# A minibinder for a type I restriction enzyme R protein domain

The target is a type I restriction enzyme R protein N-terminal domain-containing protein from Bacteroidota.

Target sequence: MMALHEIRFNIRTNQEGKEEIFDYWRKKFVALTPEEWVRQQFLNFLVTEKGYPQSLIAVEKLILVNRLSKRFDAVVYNQLRKPVMLIEFKAPTIALSQKTMEQAGRYNLSLKVNYLVISNGAQHYCCKIDHQNETFLFLTEIPEFNQLIG

Starting binder: MEDIELTILFRFEEDEDPRIVTIAARVRVKDNGRLAESDVKIQFEFDEGGRVTMRIIQGFSNADVERVFNRYLNLIADWLTAEARREARRRAQ

Predicted starting complex, target first:
């Protein structure tokens, strides 16, 4: 069989009988939750299908905004080590909408980051933020890494 | 402590019905160093309201692989449904 796609999971059961999944970014096992499942699969998709370098993705990253700290579920950096994409994950049972993205985009305008993604695994929204006009362009797919502007 | 590595290698097959997405997959399980795999075909049918039905149309040849797949079925199904939905949208463009 000639496969074009790959999904990989490392799962263990700890001494308390609870399941854990290996986090390839923090390099440790973490609790297996629906949200963590979404994070590991989505970030693997970015690396394997969209050409994102694994080393340019950080998870649970704190970013300073106007002297306030703000944590994102994942951040993608460009080759100049500038943040270019902010990612939030939700459990698969949490519905997403375009309004959800518009509110998140407005909240994050001051960050000067060009892309915002929210994913629950079954749905994802990606928008490109036009900081000059304070508007959002909704994209039909996640851009390839080499297509990212910023 | 039980360590499981579950890998799903897959491709989309061509479908004549635009509401159908078929995935040909090789499911590979490494369970405490023992490797097993099985080829499966999984069909997704989307109705007019966007509801999806998932069916295994060619099933497992290895019981250990089937057991692990079924143990994590809800999580696997969520991800594969999202992949199938993205493929269906790509085909419609």
């Amino acid at each position: 069989m000639m496969a074009l796609h790959e999904i990989r999971f490392n799962i263990r059961t700890n001494q308390e009988g609870k399941e854990e999944i290996f986090d390839y970014w923090r390099k440790k096992f973490v609790a297996l939750t629906p949200e963590e499942w979404v994070r590991q699969q989505f970030l693997n998709f970015l690396v394997t299908e969209k050409g994102y370098p694994q080393s340019l993705i950080a998870v649970e990253k704190l970013i300073l905004v106007n002297r306030l700290s703000k944590r994102f579920d994942a951040v993608v950096y460009n080759q100049l080590r500038k943040p270019v994409m902010l990612i939030e994950f939700k459990a698969p049972t949490i519905a997403l909408s375009q309004k959800t993205m518009e509110q998140a985009g407005r909240y994050n305008l001051s960050l000067k980051v060009n892309y915002l993604v929210i994913s629950n695994g079954a749905q994802h929204y990606c928008c490109k933020i036009d900081h000059q006009n304070e508007t959002f362009l909704f994209l039909t797919e996640i851009p390839e890494f080499n297509q990212l502007i910023g | 402590m039980e360590d499981i590595e579950l890998t799903i290698l897959f491709r989309f097959e061509e479908d004549e019905d635009p509401r159908i997405v078929t995935i040909a997959a090789r499911v590979r399980v490494k369970d405490n160093g023992r490797l097993a795999e099985s080829d499966v075909k999984i069909q997704f049918e989307f109705d007019e309201g966007g509801r999806v039905t998932m069916r295994i149309i060619q099933g497992f040849s290895n019981a250990d692989v089937e057991r692990v797949f079924n143990r994590y079925l809800n999580l696997i199904a969520d991800w594969l449904t999202a992949e199938a939905r993205r493929e269906a949208r790509r085909r419609a463009q």

Every structure and outcome here is a computed prediction, with nothing measured at the bench.

## The first strand and the helix

Trial 1 applies F10T+W79L to the starting binder, our initial working design. The binder's Phe10, on the first strand, rests against target His5 and Ile7, while its helix residue Trp79 contacts target Ile7, Gln41, Phe42 and Phe45. The variant is expected to be a weaker binder and is dropped. No reliable complex emerges. Lost aromatic packing is a plausible cause, though either change could be responsible.

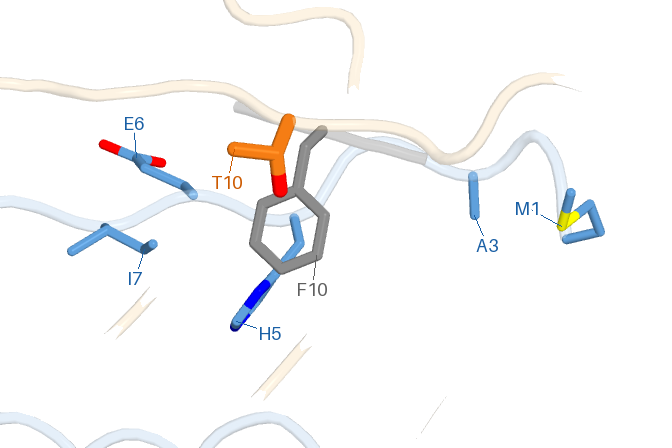
F10T, with the old side chain gray, the new one orange, and target residues including His5 and Ile7 blue. These views use one predicted model apiece and draw its polar contacts as dashes; the discussion ignores those that don't recur across predictions.

Trial 2 makes Y72L, replacing a helix tyrosine that lies against target Ile11 and hydrogen-bonds to target Glu19. The change is predicted to be damaging, and the binder's placement becomes uncertain. Leucine offers neither ring nor hydroxyl, so hydrophobicity alone is probably insufficient here.

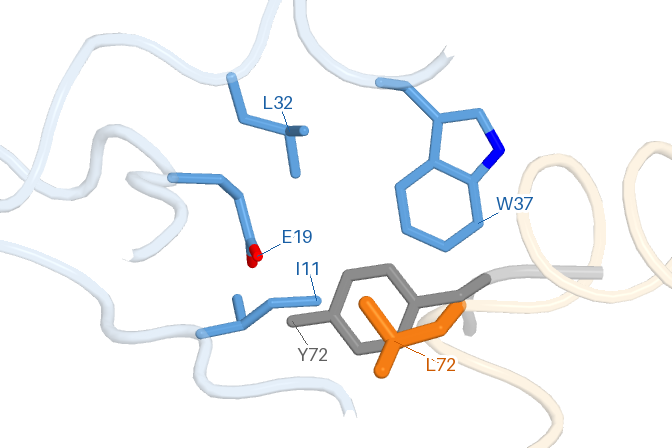
Y72L beside target Ile11, Glu19, Leu32 and Trp37.

Trial 3 is E5Y+A24Y+R86F. Binder Glu5 touches target Arg8 and Asn10, binder Ala24 grazes target Met1, and binder Arg86 hydrogen-bonds to target His124. The result is inferior by the score. Without a dependable structure, lost polar contacts cannot be distinguished from crowding by the new rings.

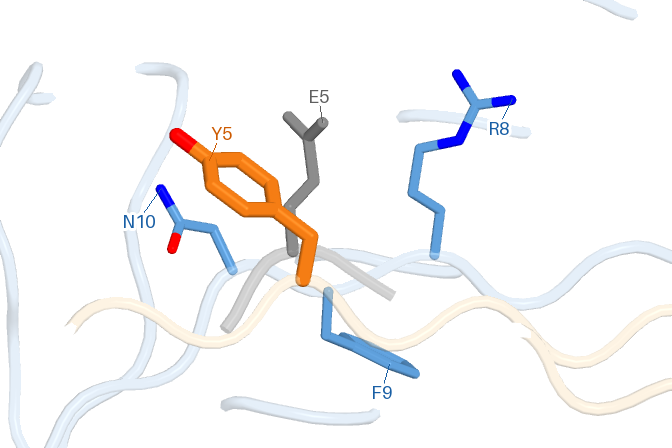
E5Y near target Arg8, Phe9 and Asn10.

Trial 4, F10E+R11I+R71A, alters the binder's Phe10, its Arg11, which touches target Met1, and its Arg71, which forms a salt bridge with target Glu19. Weaker binding is expected, and the pose is unresolved. Placing a carboxylate beside the target's hydrophobic Ile7 may contribute.

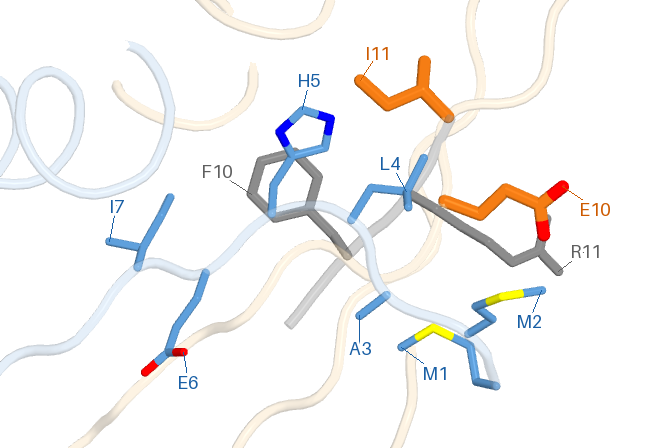
F10E+R11I laid onto the earlier design's pose, along target Met1 to Ile7.

Trial 5 combines E2D+T7I+R86N. Binder Glu2 makes a backbone hydrogen bond with target Thr13, while binder Thr7 and Arg86 meet target Glu6 and His124, respectively. The set is predicted to be tolerated but brings no gain and is not kept. The new isoleucine reaches target Arg8 as well as Glu6, perhaps offsetting the lost bonds to target Thr13 and His124.

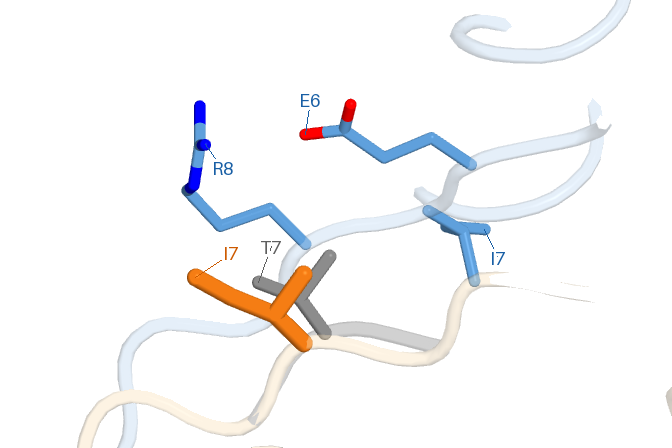
T7I beside target Glu6, Ile7 and Arg8.

In trial 6, E5H+A82L replaces the glutamate beside target Arg8 and Asn10 and an alanine that brushes target Gly121 and Ala122. The score is about level. The histidine hydrogen-bonds to target Asn10 but leaves Arg8, and the leucine hardly reaches the target, suggesting little net gain.

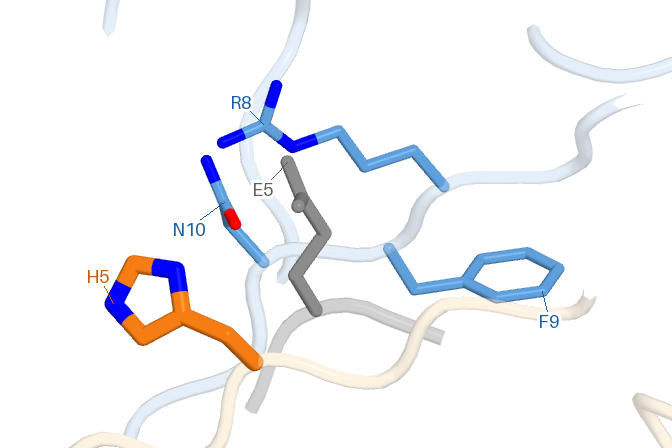
E5H near target Arg8 and Asn10.

Trial 7 tests L9Y, where the binder's leucine leans on target Glu6. The change is predicted to be neutral and is set aside. Tyrosine keeps the same partner, and its hydroxyl apparently finds nothing to do in this design.

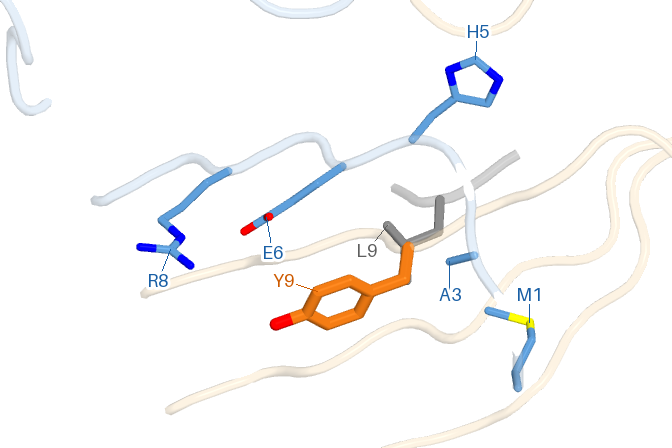
L9Y near target His5, Glu6 and Arg8.

Trial 8 is T7W+Y72N+R85L. Binder Thr7 touches target Glu6, binder Tyr72 spans target Ile11 and Glu19, and binder Arg85 has no consistent target partner. This is expected to be a weaker binder, and it cannot be placed reliably. Given trial 2, losing the tyrosine is a reasonable suspect.

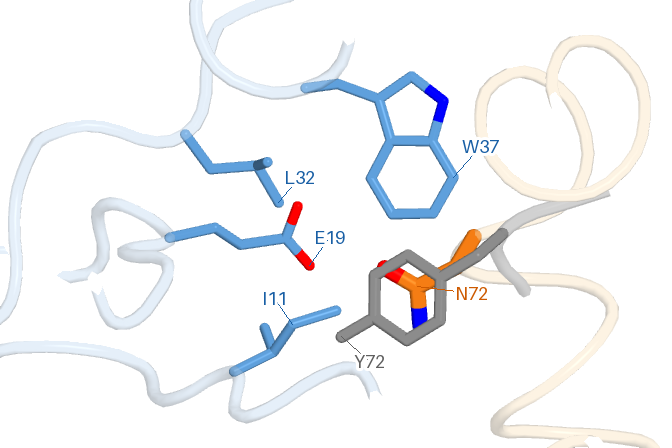
Y72N among target Ile11, Glu19, Leu32 and Trp37.

Trial 9, W79R, replaces the indole lying against target Ile7, Gln41, Phe42 and Phe45. It is predicted to be tolerated, and the starting binder remains the working design. The arginine contacts target Ile7 and Phe9, so its long aliphatic stem may partly substitute for the ring.

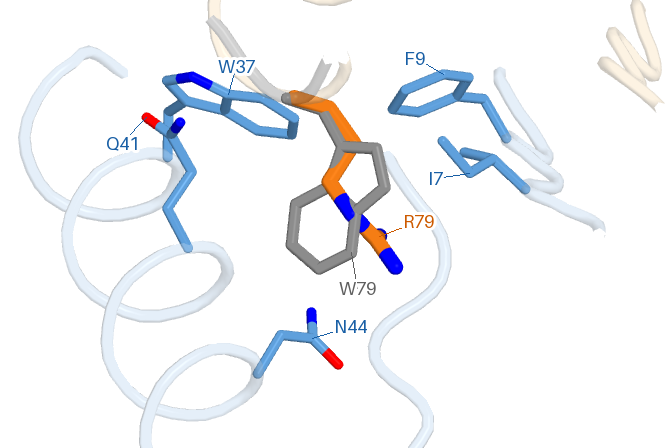
W79R near target Ile7, Phe9 and Gln41, with the old binder laid onto the new pose.

## The strand's ends and the target's Glu19

Trial 10 makes I4L+R11T+R71K. Binder Ile4 pairs through its backbone with target Ile11, and the two arginines contact target Met1 and Glu19, respectively. The variant is far superior by the score and becomes the working design.

The leucine preserves the backbone pairing, the threonine settles against target Met2 and Leu4, and the lysine scarcely reaches target Glu19, so the salt bridge appears dispensable. Binder Ile8, Phe10 and Tyr72 gain packing against target Ile7, Glu6 and Phe9, respectively, although backbone bonds to target Leu4 and Thr13 disappear. The interface may sit more snugly, but no single change can be credited.

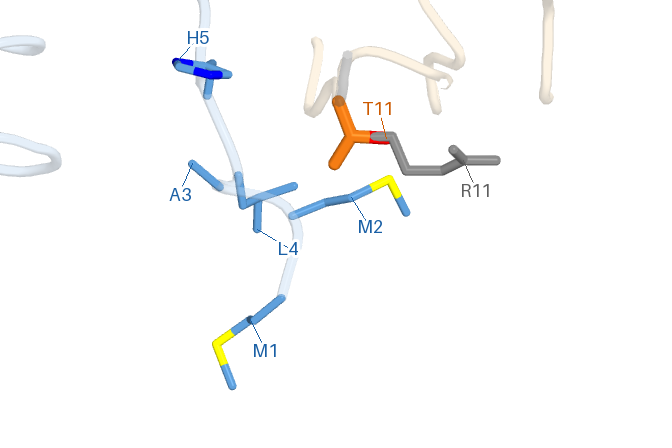
R11T beside target Met1, Met2 and Leu4.

Trial 11 is D3T+Y72L. The binder's loop residue Asp3 touches target Phe29, and its Tyr72 now contacts target Phe9, Ile11 and Glu19. The pair is predicted to be severely damaging, with no trustworthy pose. That fits the effect of Y72L alone, though D3T may add to it.

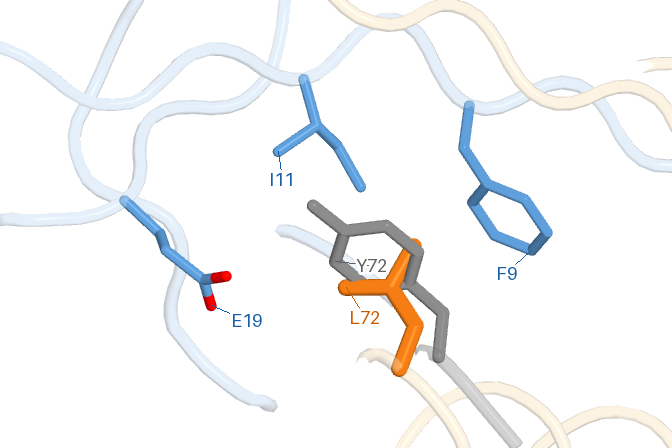
Y72L beside target Phe9, Ile11 and Glu19.

Trial 12 tries L4F+E5K+L80K. Binder Leu4 pairs with target Ile11, binder Glu5 touches target Asn10 and hydrogen-bonds to target Tyr24, and binder Leu80 covers target Ile7. A much weaker binder is expected. No clear complex is predicted, leaving extra bulk, charge reversal and a lysine at a hydrophobic contact all as possible causes.

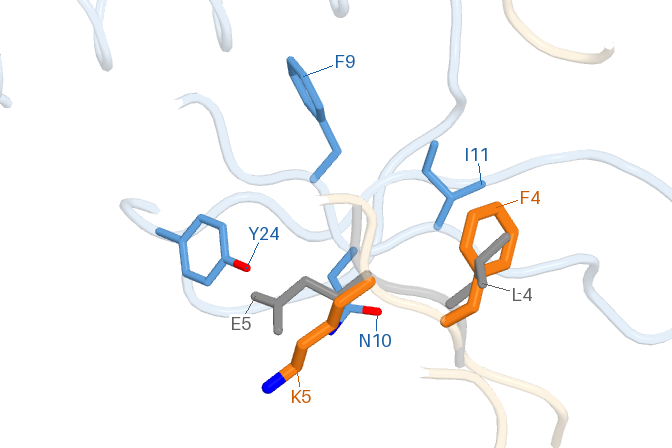
L4F+E5K near target Asn10, Ile11 and Tyr24.

Trial 13, E5H+F10M+Y72N, changes that same glutamate, the phenylalanine over target His5, Glu6 and Ile7, and the tyrosine bonded to target Glu19. It is far inferior by the score, and its placement is uncertain. Since E5H was tolerated within trial 6, the missing rings seem the likelier cause.

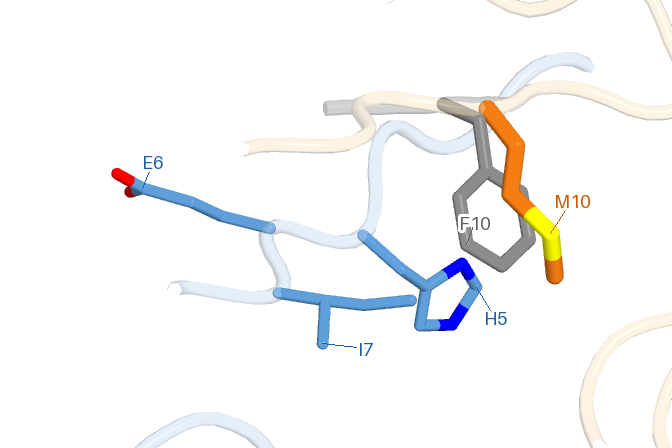
F10M against target His5, Glu6 and Ile7.

## The strand's middle and the helix near the target's Gln41

Trial 14 makes T7V, at the threonine touching target Glu6. The change is predicted to be advantageous and joins the working design. Valine lies against target Arg8 instead. It retains the beta-branching that suits a strand, and swapping a hydroxyl for a methyl may better match the arginine's aliphatic stem. Isoleucine also reached that arginine in trial 5, where accompanying changes may have masked a benefit.

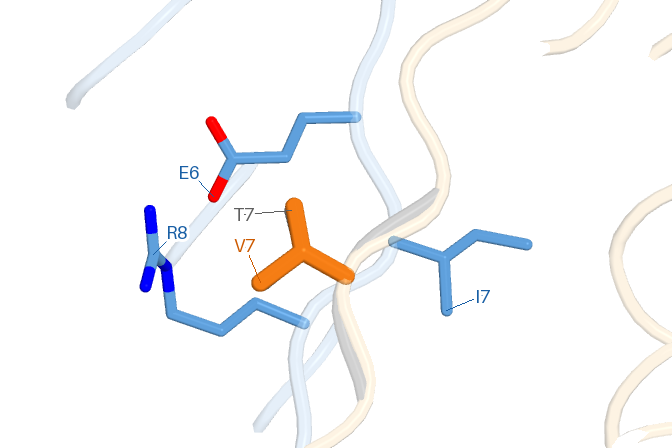
T7V beside target Glu6, Ile7 and Arg8.

Trial 15 applies W79R to this design, whose Trp79 contacts target Ile7, Gln41, Phe42 and Gly121. It is expected to be a much weaker binder. Arginine touches target Ile7, Phe9, Gln41 and Asn44, while binder Tyr72 and Ile76 lose their packing against target Phe9. The starting design lacked those Phe9 contacts, which may explain why the same change was neutral in trial 9.

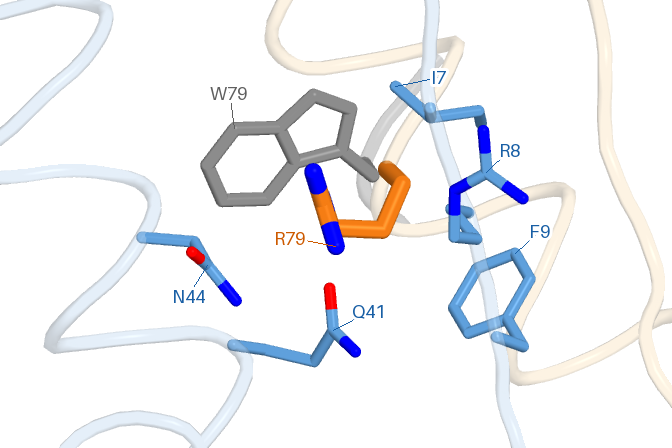
W79R near target Ile7, Phe9, Gln41 and Asn44, with the old binder laid onto the new pose.

Trial 16, W79H+R86Y, changes that tryptophan and the arginine that touches target His124 and hydrogen-bonds to the backbone of target Gly121 and Ala122. The pair is predicted to be highly damaging. Histidine retains target Ile7 and Gln41 but misses Phe42 and Gly121, while tyrosine bonds to target Lys50, Glu141 and the Ile142 backbone. These new bonds apparently cannot replace the lost contacts.

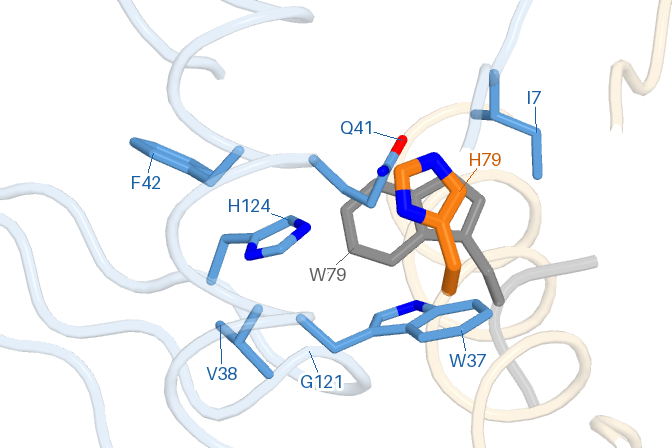
W79H among target Ile7, Gln41, Phe42 and Gly121.

Trial 17 is L6A+L9Y. Binder Leu6 meets target Phe9 through backbone pairing and packing, and binder Leu9 touches target Glu6. The variant is expected to be a stronger binder and is carried forward. Alanine preserves both interactions, while tyrosine lies against target Leu4 and Glu6 and hydrogen-bonds to target Arg8. The backbone of binder Leu75 also gains a bond to target Trp37. Because L9Y was neutral in trial 7, any benefit from it probably depends on L6A or the intervening changes.

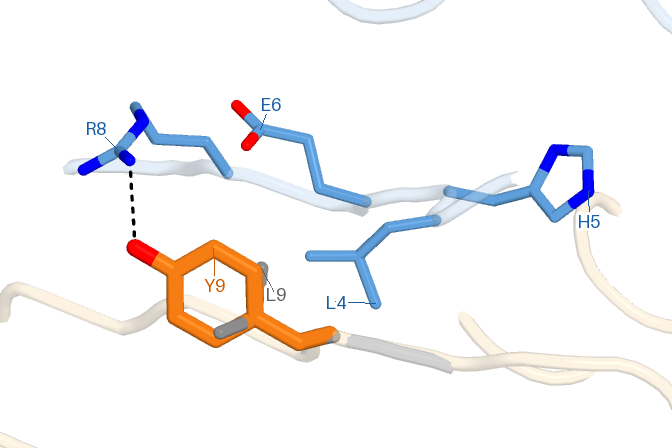
L9Y beside target Leu4, Glu6 and Arg8.

Trial 18 combines T11R+W79R+R86A. Binder Thr11 touches target Leu4, binder Trp79 sits against target Ile7, Gln41, Phe42 and Gly121, and binder Arg86 bonds to target Gly121, Ala122 and His124. The result is far inferior by the score and is dropped. Binder Arg79 gains hydrogen bonds but leaves target Phe42, binder Arg11 only skims the target, and binder Ala86 has no lasting contact. Losses at several sites probably add up.

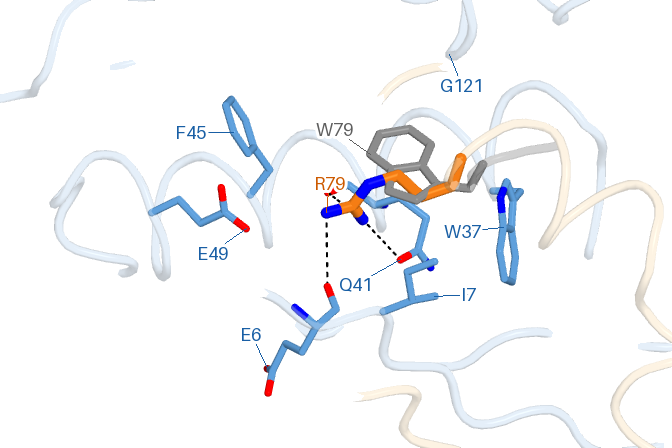
W79R near target Glu6, Ile7 and Gln41.

## The whole interface

The best design comes from trial 17. It carries I4L+L6A+T7V+L9Y+R11T+R71K, has a confidently modelled interface, and is expected to be a much stronger binder than the start.

Final sequence: MEDLEAVIYFTFEEDEDPRIVTIAARVRVKDNGRLAESDVKIQFEFDEGGRVTMRIIQGFSNADVERVFNKYLNLIADWLTAEARREARRRAQ

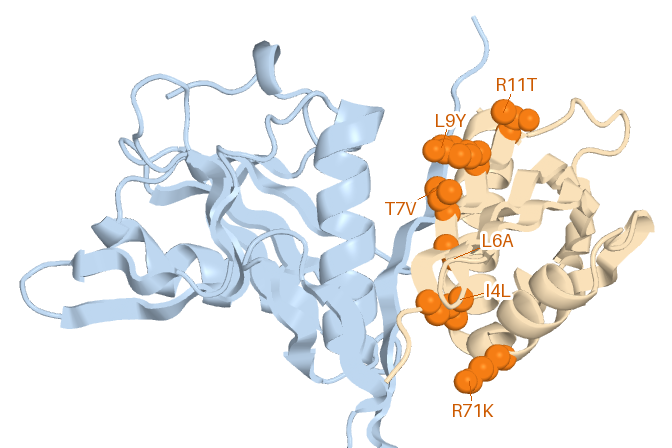
The final complex, with the target pale blue, the binder pale orange and side chains that differ from the start as orange spheres.

The predictions favor a binder strand whose positions 4, 6, 8 and 10 pair with the backbone of target Ile11, Phe9, Ile7 and His5. Along that strand, they favor a small branched hydrophobe at 7 and, within the combinations tried, leucine at 4, alanine at 6, tyrosine at 9 and threonine at 11. Binder Phe10 looks worth keeping, though it was never changed alone.

On the binder's helix, they favor tyrosine at 72 for target Phe9, Ile11 and Glu19, tryptophan at 79 for target Ile7 and Phe42, and probably arginine at 86 for the target's Gly121 loop. Hydrophobic residues at 75, 76 and 80 complete the modelled packing. The predictions argue against removing the binder's rings at 10, 72 and 79, against trading packing for extra hydrogen bonds, and against assuming that a change tolerated in one design will be tolerated in the next.